The target was a GIY-YIG nuclease superfamily protein from unclassified Bacteroidota: MFFTYALYSDTFDIVYSGQTDNLQKRINEHNGLGEFKTWACRYKPWRLLYVEEFSTRKDAMAREDQFKSGQGRKFLRSLI

The starting design was a 72-residue minibinder: MTIREDPEGIVHITVRGNRFMIAADAFARVVRRYKRRHAGLGLSDEEAARRVAEEIGAHREAAREAARLRSQ

The two are predicted to dock like this:
């Protein structure tokens, strides 16, 4: 399974979105608990806001692009 | 459809074979807004939650269809 996700940083009021095949590992990485430092670590802590499941990476990547669009950002922020 | 909250405060929704998750507090806020917008219907929390879940699922399907048409 593949996941298109949105995280919310209460501290910085920022929504961060991405796609992954291992949701908890990726959230941990963005919160600074993994092996690798990500750009998103700058704005930790993150909490899960919204996630969609997909059977293919292609579909999850396409949805990520939509989440990063103007309308996608409006949708995600409407959940805050 | 199914709507289930887990012990970590994440709501898991399955509608029309699509699975998505949302923070429980976010879902509750969206449901409250939906009930206010449709106050004339006298919806219970459960009825409003089902309608919200359906609308989110429909939004996802509409975005998928729009993307497919752009690739043609």

The site combined a target strand, Arg47 to Phe54, with neighboring helices. The binder's third strand paired with it through backbone hydrogen bonds to target Leu49, Val51 and Glu53. The binder's first helix reached target Arg47 and Leu79, and its second helix reached target Glu52, Phe54, Gln66 and Phe75. All structures here were computed, so every effect on binding is a prediction rather than a measurement.

The first variant changed binder arginine 60 to serine and was predicted to bind more tightly. From the second helix, Arg60 had formed a salt bridge with target Glu52, rested against Phe54 and hydrogen-bonded to the Glu53 backbone. Serine made a hydrogen bond to target Glu52, while binder Arg64 took over the salt bridge and the Phe54 contact. The smaller residue probably made room for a better-placed arginine. This became the working design.

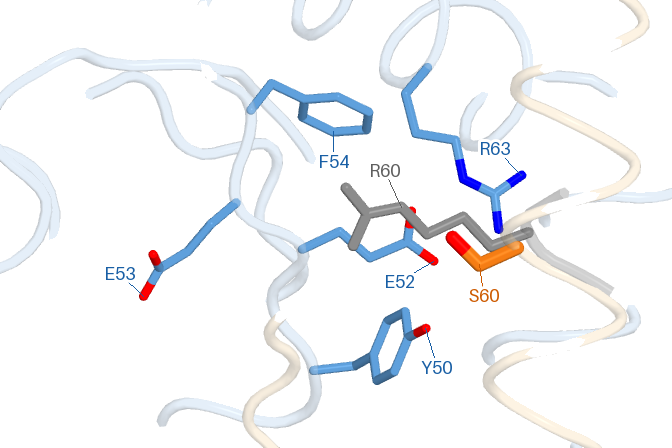
Binder arginine 60 (gray) to serine (orange), with target Tyr50, Glu52, Glu53, Phe54 and Arg63 in blue. In every panel, a dashed line is a polar contact in that particular model; only those that persist from model to model count as bonds in the text.

Mutating binder alanine 23 to phenylalanine gave a variant that underperformed badly in silico. The ring lay against target Arg47, but this third-strand position lost its backbone hydrogen bond to target Leu49, and binder Asp25 lost its salt bridge to Arg47. The added bulk may have pried the strands apart at this end, and Ala23 stayed.

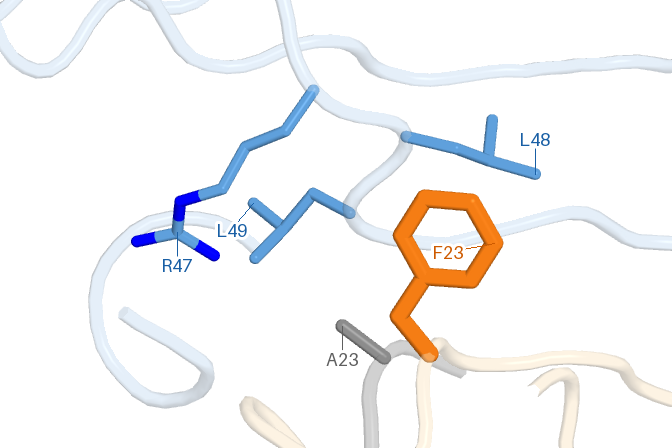
Binder alanine 23 to phenylalanine, beside target Arg47, Leu48 and Leu49.

With binder arginine 64 changed to glutamate, predicted binding was far weaker. The salt bridge to target Glu52 and the packing against Phe54 vanished, leaving this residue only grazing target Gln66. Binder Ile56 picked up contact with target Phe75, but that apparently could not offset replacing the partner of Glu52 with a like charge. Arg64 was retained.

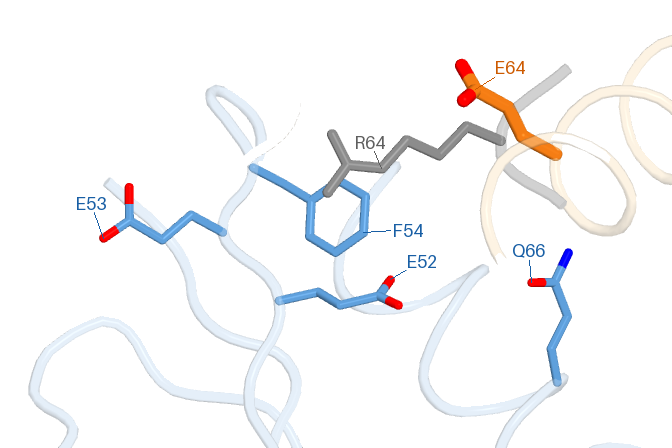
Binder arginine 64 to glutamate, with target Glu52, Glu53, Phe54 and Gln66.

Binder alanine 67 to tyrosine, farther along the second helix, left predicted binding about the same. Alanine had brushed target Ala62 and Gln66, whereas tyrosine settled against Ala62. The extra packing brought no evident benefit and was not carried forward.

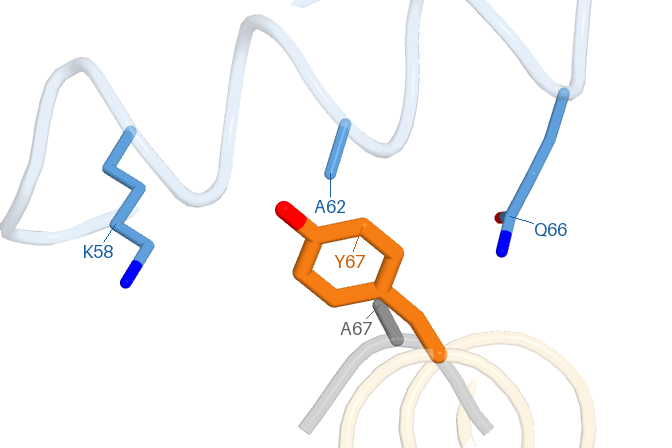
Binder alanine 67 to tyrosine, near target Lys58, Ala62 and Gln66.

A variant changing binder arginine 33 to histidine outperformed the working design in silico. Arg33, in the first helix, had hydrogen-bonded to the backbone of target Ser78. Histidine made no lasting target contact, although binder Met21 now reached target Leu23. These contacts did not clearly explain the gain. His33 joined Ser60 in the working design.

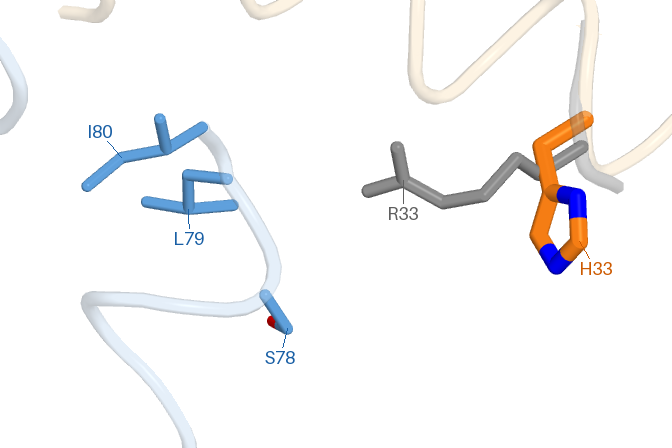
Binder arginine 33 to histidine, with target Ser78, Leu79 and Ile80.

Changing binder arginine 64 to lysine produced a variant predicted to bind worse. Lysine still leaned on target Phe54 but did not form the Glu52 salt bridge. Elsewhere, binder Met21 lost target Leu23, and binder Ile56 gained target Phe75. Keeping the positive charge cost less than reversing it had, yet arginine's longer reach and broad guanidinium group seemed necessary to engage both partners. Arginine stayed.

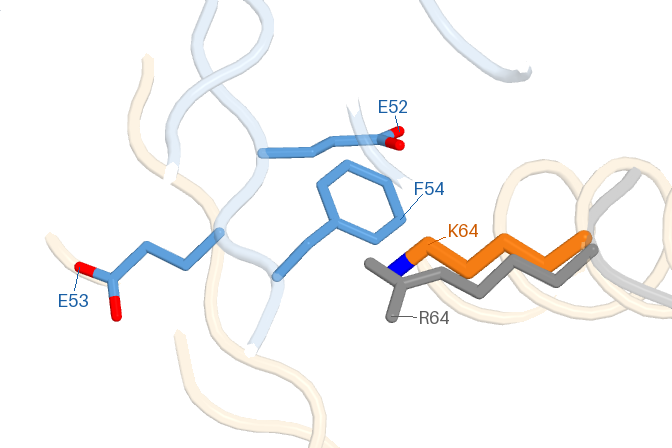
Binder arginine 64 to lysine, beside target Glu52, Glu53 and Phe54.

The variant with binder aspartate 25 changed to lysine was predicted to bind more weakly. From the first helix, Asp25 had paired with the positive charge of target Arg47, while lysine found no stable partner. Binder Arg29 no longer sat near the like-charged Arg47, but binder Val30 also lost touch with target Leu79. The missing salt bridge was a likely cause, and the mutation was dropped.

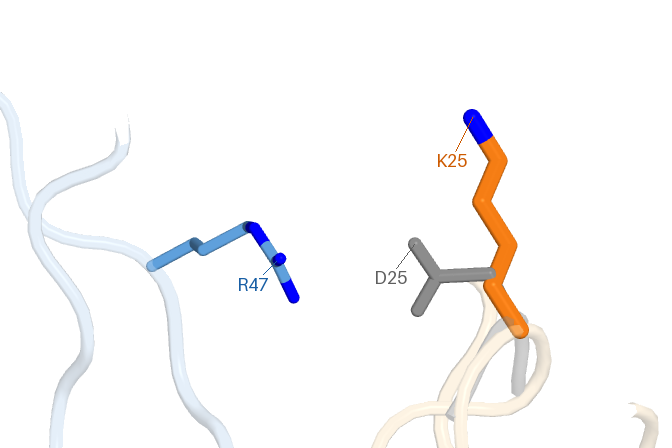
Binder aspartate 25 to lysine, with target Arg47.

Binder methionine 21 to leucine and alanine 63 to serine came together, and the pair was predicted to bind much worse. Met21 had spread from the third strand across target Phe3, Leu23, Val51 and Glu53. The shorter, branched leucine kept only the packing and backbone hydrogen bond with Val51. Ser63 preserved alanine's backbone hydrogen bond to target Gln66. Lost methionine packing was a plausible explanation, but neither mutation was tested alone, and neither was kept.

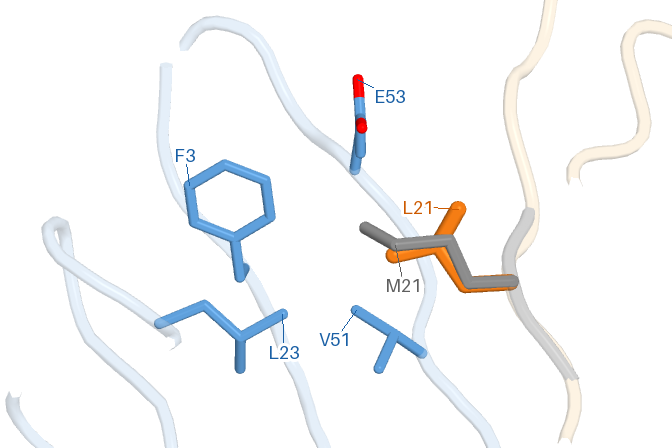
Binder methionine 21 to leucine, among target Phe3, Leu23, Val51 and Glu53.

Mutating binder aspartate 25 to methionine greatly weakened predicted binding. The salt bridge to target Arg47 again disappeared with nothing in its place. That a neutral and a positive residue both did worse pointed to the value of the carboxylate, though the contacts did not show why methionine cost more than lysine. Asp25 remained.

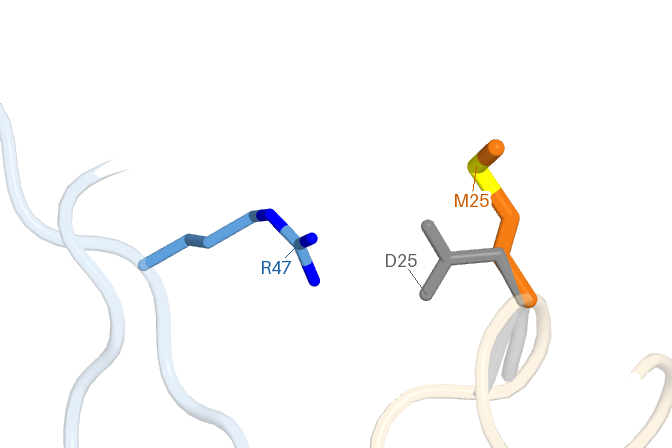
Binder aspartate 25 to methionine, with target Arg47.

A variant combining binder valine 30 to alanine with alanine 66 to arginine performed much like the working design in silico. Shortening residue 30 removed its contact with target Leu79, while binder Arg29 gained packing against target Ile80. Residue 66, in the second helix, had no consistent target contact in either form. The changes may have balanced out, and neither was adopted.

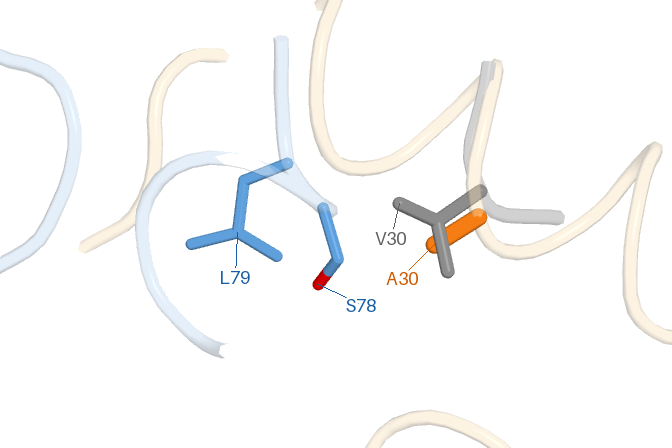
Binder valine 30 to alanine, near target Ser78 and Leu79.

Binder phenylalanine 20 to tyrosine, together with arginine 32 to glutamate, gave a variant predicted to bind better. In the third strand, Phe20 had touched target Tyr50 and Glu52, and Tyr20 retained the Glu52 contact. Position 32, in the first helix, did not engage the target before or after. A more polar ring might have suited the charged neighbor, or the charge reversal might have helped indirectly, but the credit could not be divided. Both entered the working design.

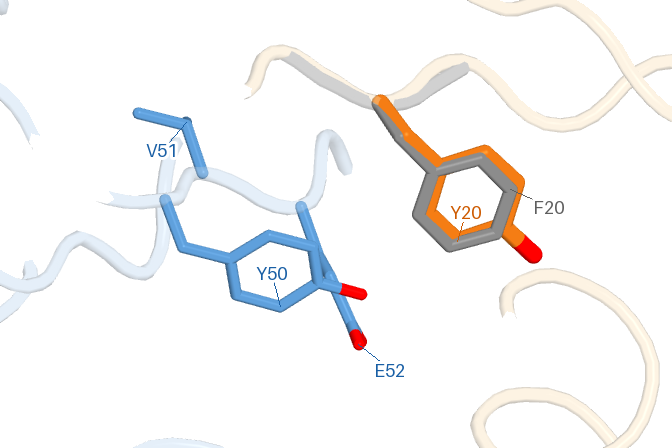
Binder phenylalanine 20 to tyrosine, with target Tyr50, Val51 and Glu52.

When binder alanine 63 to leucine was paired with arginine 70 to glutamine, the variant underperformed by a wide margin in silico. Leu63 kept the backbone hydrogen bond to target Gln66 and added packing against target Arg63. Gln70 lost arginine's faint contact with Gln66, and binder Met21 lost target Leu23. Bulk at position 63 may have shifted the binder, although the mutation at 70 could also have contributed. Both were discarded.

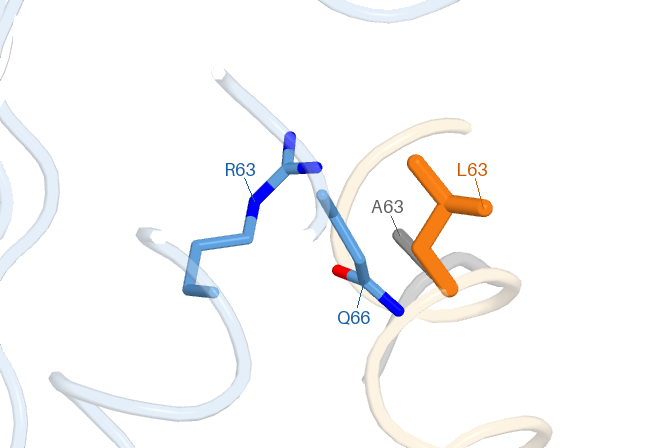
Binder alanine 63 to leucine, beside target Arg63 and Gln66.

The variant carrying binder tyrosine 20 to leucine and isoleucine 56 to serine was predicted to bind far more weakly. Tyr20 had rested on target Glu52, and Ile56, in the second helix, on target Tyr50. No reliable bound arrangement emerged, so new contacts could not be read. Removing an aromatic ring and a hydrophobic side chain together may have undermined packing over the target strand. The working design stood.

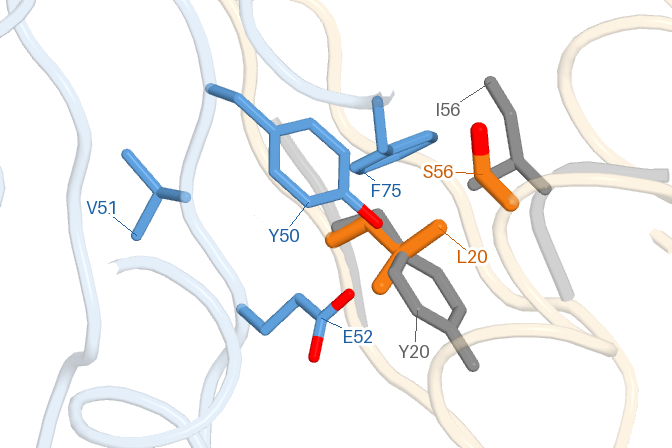
Binder tyrosine 20 to leucine and isoleucine 56 to serine, with target Tyr50, Val51, Glu52 and Phe75.

Binder tyrosine 20 to aspartate, on its own, made predicted binding much worse. The binder's placement became uncertain, so the explanation rested on chemistry: a short acid could hardly replace the ring's packing and would probably repel target Glu52. Tyr20 was kept.

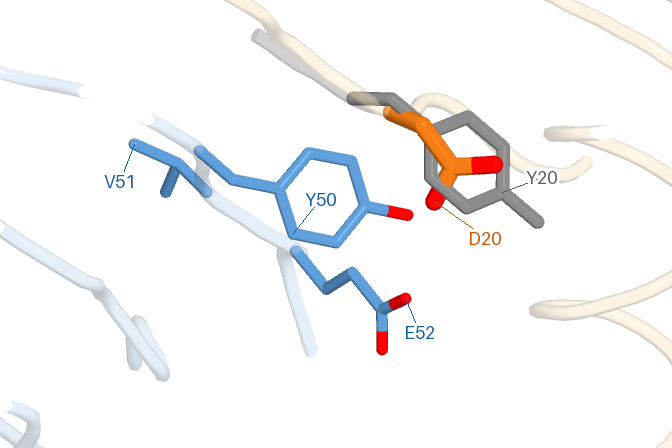
Binder tyrosine 20 to aspartate, with target Tyr50, Val51 and Glu52.

Changing binder isoleucine 22 to alanine yielded a variant that severely underperformed in silico. Ile22 had extended from the third strand to target Leu79, and without it the complex could not be modeled with confidence. A methyl group was probably too small to maintain this hydrophobic junction, and isoleucine stayed.

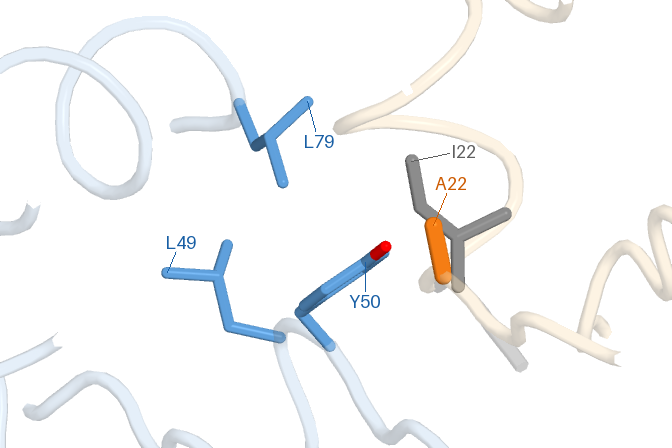
Binder isoleucine 22 to alanine, near target Leu49, Tyr50 and Leu79.

With binder alanine 63 mutated to isoleucine, the design was predicted to bind far worse. Isoleucine touched target Gln66, Gln71 and Phe75, but the backbone hydrogen bond to Gln66 was gone, as was the contact between binder Met21 and target Leu23. This single mutation suggested that the second helix needed a small residue here to sit properly, consistent with the paired variants containing serine or leucine. Ala63 remained.

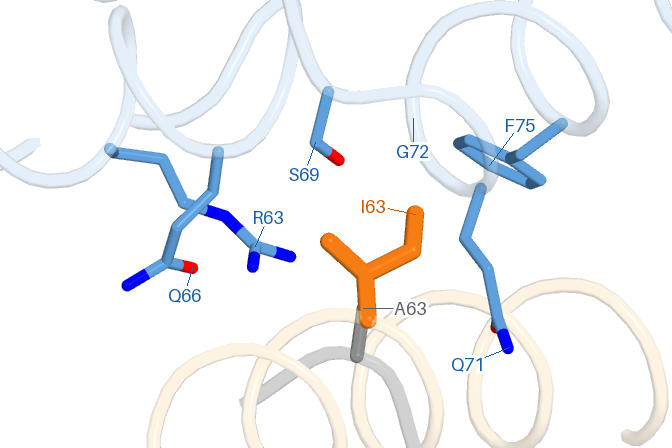
Binder alanine 63 to isoleucine, with the old binder overlaid on the new pose near target Arg63, Gln66, Gln71 and Phe75.

The best design overall carried arginine 60 to serine, arginine 33 to histidine, phenylalanine 20 to tyrosine and arginine 32 to glutamate. It had a confidently modeled interface and was predicted to bind far more tightly than the starting design.

Its sequence was: MTIREDPEGIVHITVRGNRYMIAADAFARVVEHYKRRHAGLGLSDEEAARRVAEEIGAHSEAAREAARLRSQ

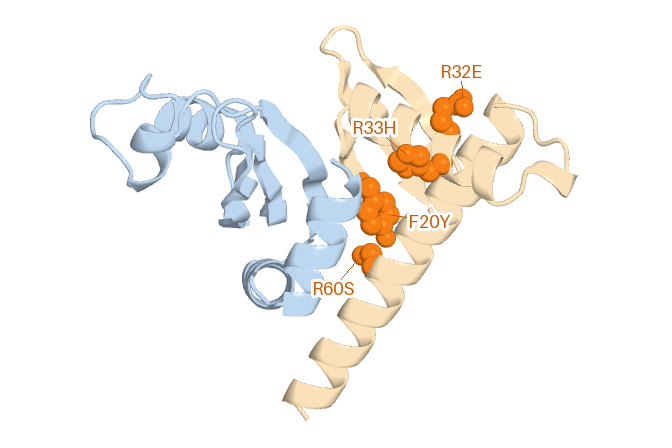
The final complex, with the target in pale blue, the binder in pale orange and side chains that differ from the start as orange spheres.

For this target, the predictions favored a binder strand paired through the backbones of Arg19, Met21 and Ala23. Along it, they favored an aromatic ring at 20 against target Glu52, a substantial hydrophobic residue at 22 against target Leu79 and, less certainly, a long, flexible methionine at 21 reaching target Phe3, Leu23 and Val51. Complementary charges flanked the pairing: binder Asp25 met target Arg47, and binder Arg64 met target Glu52 while covering Phe54, with a small, polar serine at 60 beside it. Binder Ile56 and His59 packed against target Tyr50 and Phe75, though neither was tested alone.

The predictions disfavored bulk at binder positions 23 and 63, an acid at 20, trimming position 22, and losing the salt bridges at 25 or 64, even through the conservative change of arginine 64 to lysine. Positions 30, 66 and 67 appeared tolerant of the mutations tried. Preserving the close fit and the charge pairs generally served predicted binding better than adding contacts with larger side chains.